The binder covered a surface of 2-amino-4-hydroxy-6-hydroxymethyldihydropteridine pyrophosphokinase from Balneolales made up of a helix, the loop leading into it, and a nearby strand with its flanking loops.

Target sequence: MAQVVVALGSNLGDRRAHLASAKAFLSTLSSTPVAASAIYETEPVGEISTRTYFNAVCSFRTDLPPFSLLEQLKMYENHHGRDAEAPRWSNRTIDLDIIDYDRMVIARQRLHVPHPEYSKRLFVLCPLQEIHPDWTDLRTGRTIDEMITVSPKIEVFKTDLNW

Starting binder, a 64-residue minibinder: SKEELRAELLRRFDEEMSKGPNYGNLNSPYYIPPNDPDAIAIEAAIDKLWDDFYRFLDDLMEAL

Here is the predicted structure of the unmutated complex.
Amino acid sequence: MAQVVVALGSNLGDRRAHLASAKAFLSTLSSTPVAASAIYETEPVGEISTRTYFNAVCSFRTDLPPFSLLEQLKMYENHHGRDAEAPRWSNRTIDLDIIDYDRMVIARQRLHVPHPEYSKRLFVLCPLQEIHPDWTDLRTGRTIDEMITVSPKIEVFKTDLNW
Amino acid sequence: SKEELRAELLRRFDEEMSKGPNYGNLNSPYYIPPNDPDAIAIEAAIDKLWDDFYRFLDDLMEAL
Repeated sequence: MAQVVVALGSNLGDRRAHLASAKAFLSTLSSTPVAASAIYETEPVGEISTRTYFNAVCSFRTDLPPFSLLEQLKMYENHHGRDAEAPRWSNRTIDLDIIDYDRMVIARQRLHVPHPEYSKRLFVLCPLQEIHPDWTDLRTGRTIDEMITVSPKIEVFKTDLNW
Repeated sequence: SKEELRAELLRRFDEEMSKGPNYGNLNSPYYIPPNDPDAIAIEAAIDKLWDDFYRFLDDLMEAL
């Protein structure tokens, strides 16, 4: 069994409901109850984009090996998250990214864990800090506090939404 | 179903590959430093095995 962390994001449709449905899906992959952060809202400051993102992280244990986990997440994104009529790079119904797999650095063409950009994304770091305040980055040894301090500044708000 | 078969074949291959060298995995008993000349060749071979395996899966699913 591996301990994993998955980041969730949505900026299209009922964002809370999309995150809740994705969390329920992650529970089907888990041998333990899913630990989830609050939902955080990222303001679209300086963006042309129409809607704010809702972001959260989930942590759970799974029997799936890393590429099998990736395939399950990609299948979910494709089947539950995409409006077939929407442009490919526009708003996203649901994004699922592997942030950590059993504290391993995986660097393959098809799979990078931790996600290469997570350490610069406050919308990942803030929910991650909530559930793993002692987190350290595997590549640099930086603490979660240090990563938050040096990350590009954006407005990220913790919501009171239940999910 | 063929989707279930694909998932099971992927799971089995993934498990076997995780037992081998992993040059980015600091927890692996087979960890090799990234500056080792042999690491470059081994990493390329591992990526080729993954590419070949996914091509095999695609071909199999199309044949079924």

All structures and binding outcomes here were predicted in silico, not measured.

At the start, the binder's first helix lay against target Pro65, Phe67, Ser68 and Glu71, while its second helix met Phe67, Arg108, Gln109 and Arg110. A binder loop reached target Met104. Each trial was made on the incumbent, the best design so far, and substitutions are numbered along the binder.

Trial 1, D47H+Y54R, bound far less favorably than the incumbent in simulations of the complex. On the second helix, Asp47 had formed a salt bridge with target Arg108 and touched Gln109, while Tyr54 had rested against Arg110. The variant could not be placed reliably. Removing an acid and adding a positive charge probably suited these arginines poorly, though the two effects were not separated.

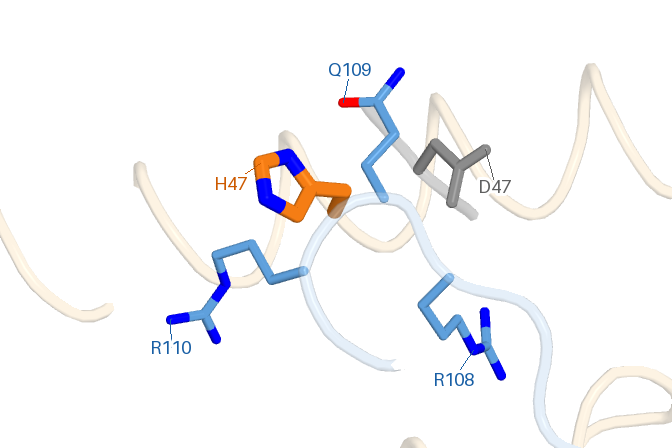
D47H by target Arg108, Gln109 and Arg110, with the old side chain gray, the new one orange and target residues blue. These views use one predicted model apiece and draw its polar contacts as dashes; the text goes by what most predictions agree on, which may be fewer bonds.

In trial 2, with D14N+E43K, the binder was predicted to bind much less tightly. Asp14, on the first helix, had hydrogen-bonded to the backbone of target Phe67 and Ser68 and to the Ser68 side chain. Glu43, on the second, had only grazed Arg108. No dependable pose emerged. An amide accepts hydrogen bonds less strongly than a carboxylate, and lysine could repel Arg108, so either change might have been responsible.

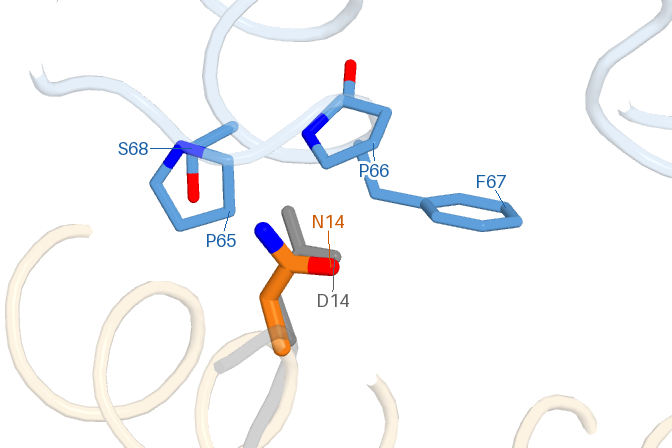
D14N, laid onto the earlier pose, by target Pro65, Pro66, Phe67 and Ser68.

Trial 3 assessed E3D, whose computed binding was on par with the incumbent's. Glu3, early in the first helix, had no steady partner. Asp3 touched target Met75, while binder Glu15 lost contact with Pro65. The substitution was not kept.

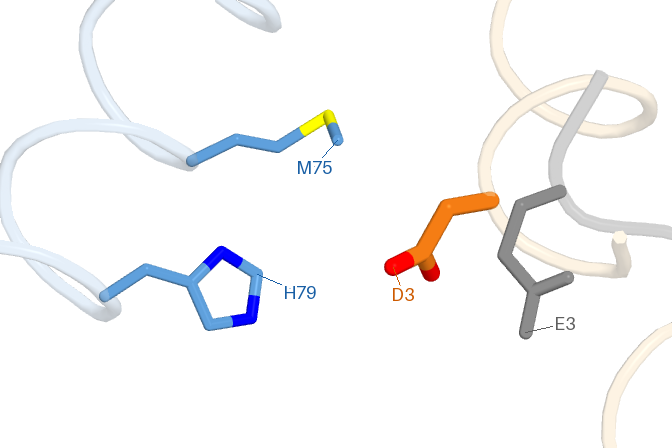
E3D by target Met75 and His79.

In trial 4, the modelled D14E variant bound far more favorably and became the incumbent. Glu14 kept the hydrogen bonds to target Phe67 and Ser68 and the contacts with Pro65 and Phe67, and also reached Pro66. The pose shifted: binder Arg6 settled against Glu71, Asn22 made a backbone hydrogen bond with Arg108, and Tyr23 met Pro66. Binder Leu10 left Ser68, and Arg11 and Glu15 drew back from Pro65. A carboxylate suits the exposed backbone NH groups at the start of a helix, and the extra methylene probably let it hold them from a better binder position.

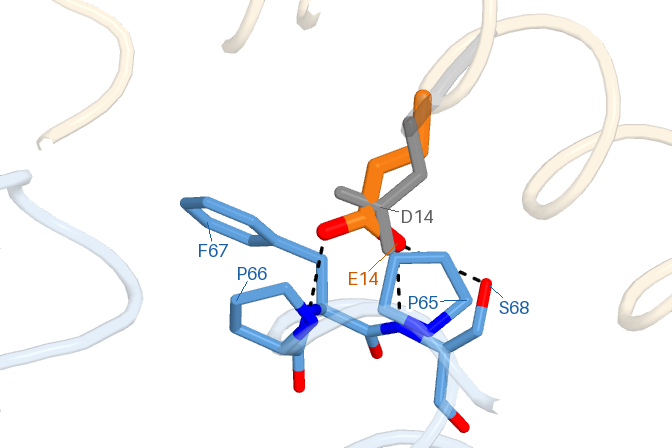
D14E by target Pro65, Pro66, Phe67 and Ser68.

With L10N+E43W, in trial 5, the binder appeared in the model to bind much less tightly. Leu10, on the first helix, had lain against target Glu71, and Glu43 had by then formed a salt bridge with Arg108. The variant's placement was uncertain, and the loss could have come from a polar residue at 10, a bulky ring at 43, or both.

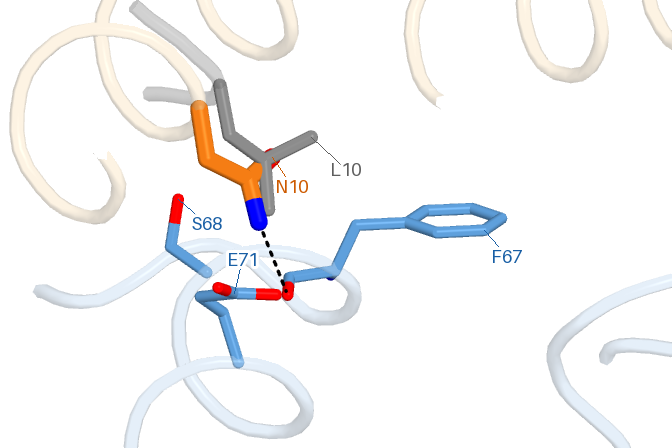
L10N by target Phe67, Ser68 and Glu71.

For R6H, in trial 6, predicted binding was far weaker than the incumbent's. Arg6, on the first helix, had lain along target Glu71 and formed a salt bridge with it, despite sitting near the like charge of Arg110. The shorter, mostly neutral His6 made only a hydrogen bond to Glu71, apparently a poor replacement.

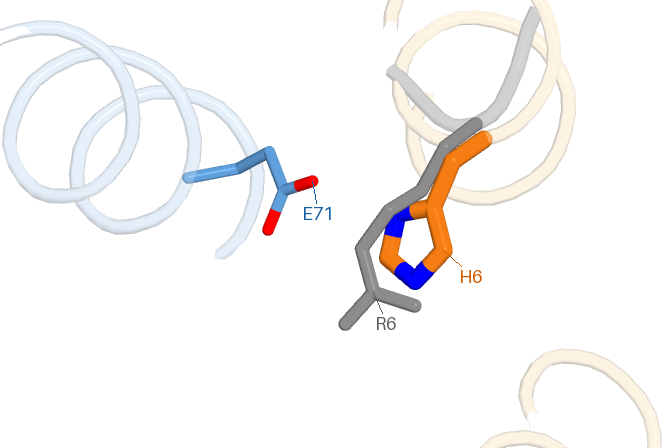
R6H by target Glu71.

Trial 7, R6L, also bound far less favorably in simulation, and gave no trustworthy pose. Leucine could offer target Glu71 neither a charge nor a hydrogen bond. Together with His6, this suggested that the position needed a long, positive side chain.

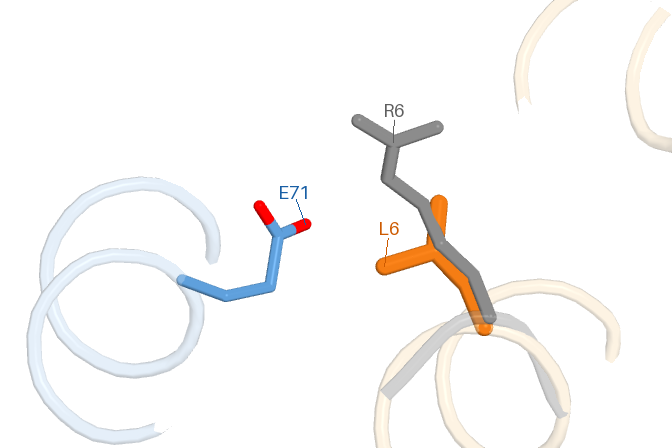
R6L by target Glu71.

In trial 8, with E43N, the binder was predicted to bind more tightly, and this variant became the incumbent. The salt bridge from Glu43 to target Arg108 gave way to a hydrogen bond from Asn43. That exchange did not obviously explain the gain. Since binder Asp47 already paired with Arg108, a small neutral partner may have fitted better than another acid.

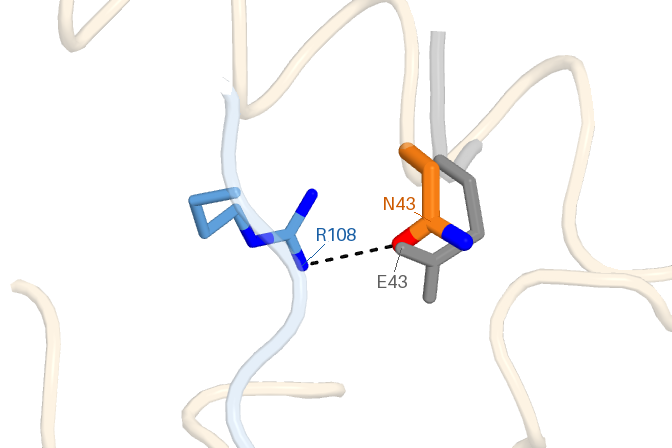
E43N by target Arg108.

Trial 9 assessed W50F, whose computed binding was weaker than the incumbent's. Both Trp50 and Phe50, on the second helix, rested against target Phe67. The partner was unchanged, but the smaller ring probably covered less of that hydrophobic surface.

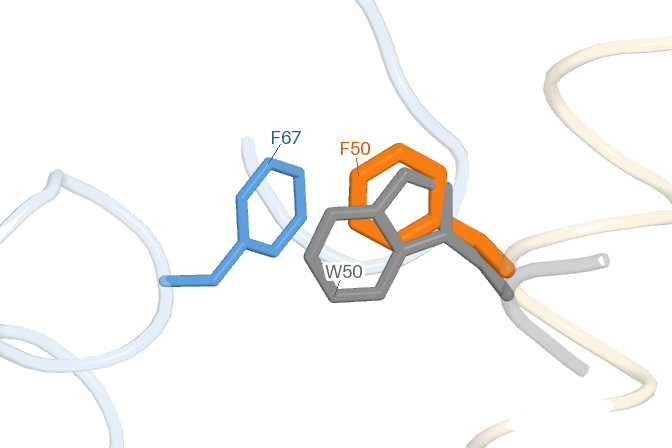
W50F by target Phe67.

In trial 10, the modelled L10I+Y54F variant bound far less favorably. Ile10 kept leucine's contact with target Glu71, Phe54 kept tyrosine's with Arg110, and both also touched Phe67. Binder Asn25 met Met104, while Arg6 lay near the like charge of Arg110. These mostly added contacts did not account for so large a loss. Isoleucine's poorer fit in a helix or the missing tyrosine hydroxyl might have contributed.

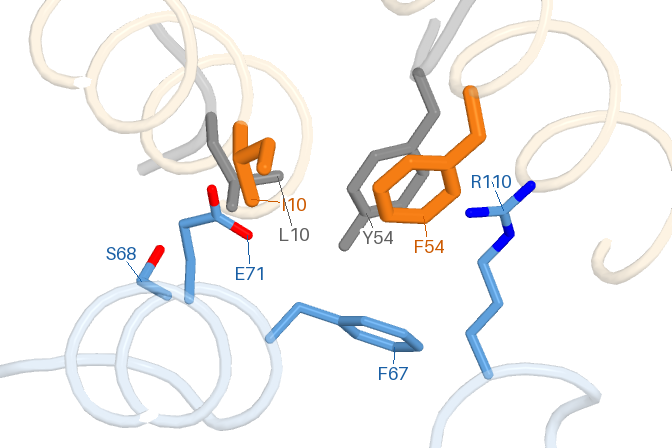
L10I+Y54F by target Phe67, Ser68, Glu71 and Arg110.

With L10A+R11E, in trial 11, the binder was expected to bind much less tightly. Leu10 had contacted target Glu71, while its neighbor Arg11 had only brushed Leu64, Pro65 and Ser68. The model found no convincing arrangement. Alanine may have left a gap, and Glu11 brought a negative charge toward the loop bearing target Asp63, but neither was tested alone.

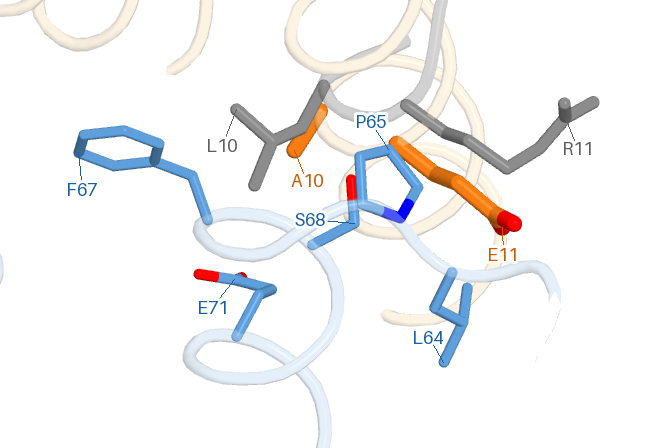
L10A+R11E, laid onto the earlier pose, by target Leu64, Pro65, Phe67, Ser68 and Glu71.

For R12I+P29V, in trial 12, predicted binding was stronger than the incumbent's, and both substitutions were carried forward. Position 12, on the first helix, had no steady target contact before or after. In the binder's loop, Pro29 had also lacked one, but Val29 made a backbone hydrogen bond with target Arg108. The pose shifted: binder Ser28 gained a similar bond to Arg108, Tyr30 settled against Pro66 and Phe67, and Gly24 lost its backbone pairing with Val105. Removing proline's constraint may have let the loop reseat, although a contribution from Ile12 could not be excluded.

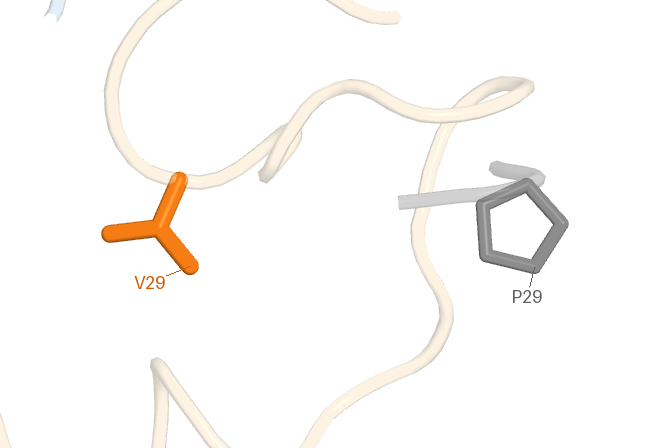
P29V, with the old binder laid onto the new pose and no target residue close enough to be drawn.

Trial 13, D47L, bound far less favorably in simulations and could not be positioned with confidence. Leucine removed the carboxylate that had paired with target Arg108, beside Gln109. This single substitution pointed to the importance of that salt bridge, consistent with trial 1.

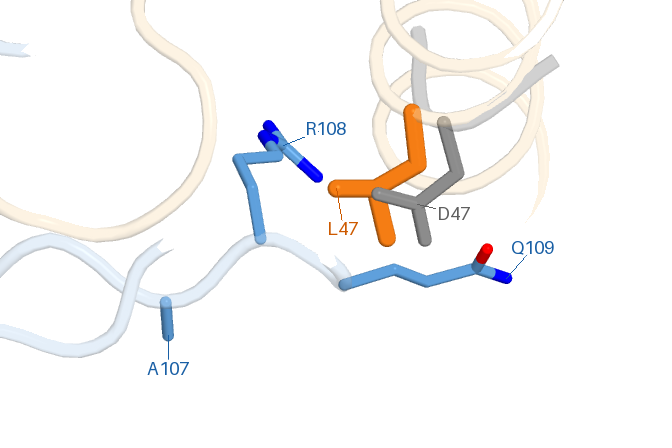
D47L, laid onto the earlier pose, by target Ala107, Arg108 and Gln109.

In trial 14, with R11W, the binder appeared in the model to bind less tightly. Arg11 had only skimmed target Asp63, Leu64 and Ser68, whereas Trp11 pressed against these and Pro65. More contact did not help, perhaps because a bulky ring suited this partly polar edge less than a flexible, positive side chain.

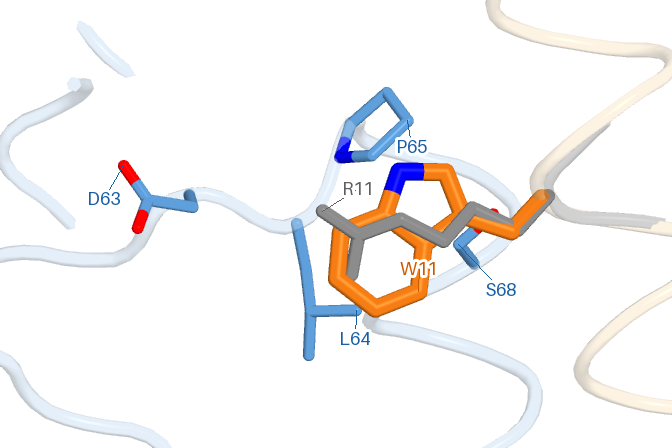
R11W by target Asp63, Leu64, Pro65 and Ser68.

Trial 15 assessed E3A, whose computed binding matched the incumbent's, and it was not kept. In the current pose, Glu3 touched target Met75 and hydrogen-bonded to His79, while Ala3 merely grazed Met75. As with E3D, the position seemed to contribute little.

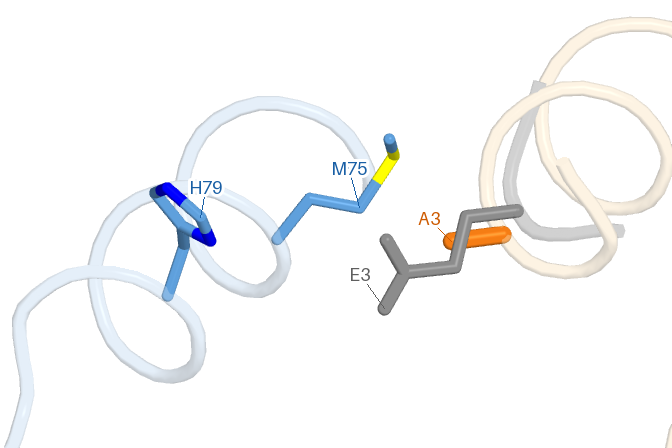
E3A by target Met75 and His79.

In trial 16, the modelled L10N+V29E variant bound far less favorably. Where Leu10 had lain against target Glu71, Asn10 only brushed Phe67, Ser68 and Glu71. Glu29 lost valine's backbone hydrogen bond with Arg108. As the pose shifted, binder Ser28 also left Arg108, Tyr23 replaced Tyr30 against Pro66 and Phe67, and Asn25 met Met104. Both the helix and the loop seemed less well seated, so neither substitution could be singled out.

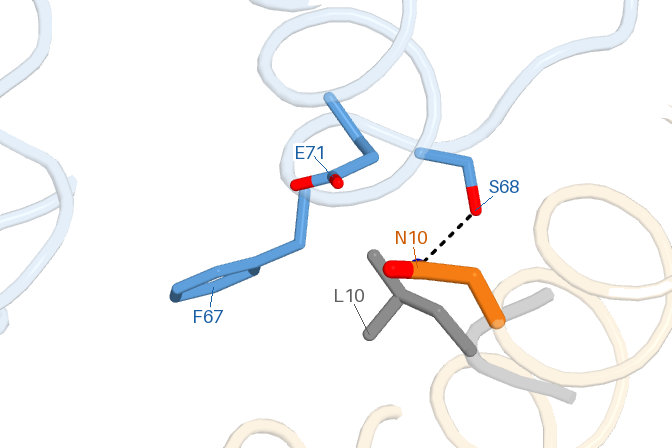
L10N by target Phe67, Ser68 and Glu71.

The best design was that of trial 12, carrying R12I+D14E+P29V+E43N. It had a confidently modelled interface and was predicted to bind far better than the start.

Final binder: SKEELRAELLRIFEEEMSKGPNYGNLNSVYYIPPNDPDAIAINAAIDKLWDDFYRFLDDLMEAL

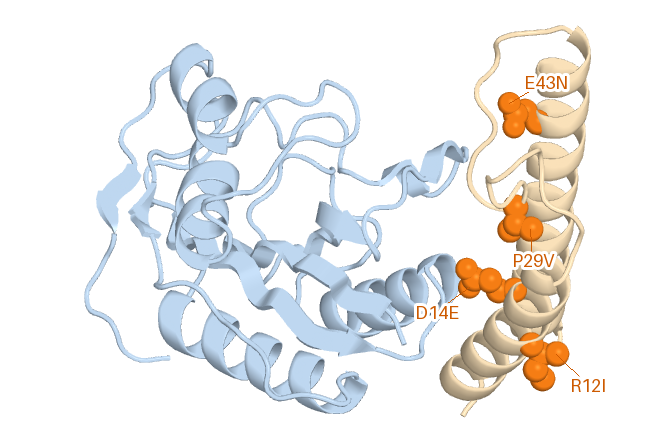
The whole final complex, with the target pale blue, the binder pale orange and the side chains that differ from the start as orange spheres.

Against this target, the predictions favored well-placed charges around a hydrophobic contact. On the binder's first helix, they called for glutamate at 14 to cap the target helix at Phe67 and Ser68, and arginine at 6 to pair with Glu71. On the second, they favored aspartate at 47 and asparagine at 43 for target Arg108, and tryptophan over phenylalanine at 50 for Phe67. Binder Asp51 and Tyr54 met Arg110, though neither was tested alone. The preferred loop, with Val29 introduced alongside Ile12, made backbone hydrogen bonds with Arg108 and laid Tyr30 over Pro66 and Phe67.

Position 3 tolerated change. The predictions argued against removing the charge at 6 or 47 and against tryptophan at 11. They also counselled caution over replacing Leu10 or bringing positive charges toward the target's arginines, although that evidence came only from paired substitutions.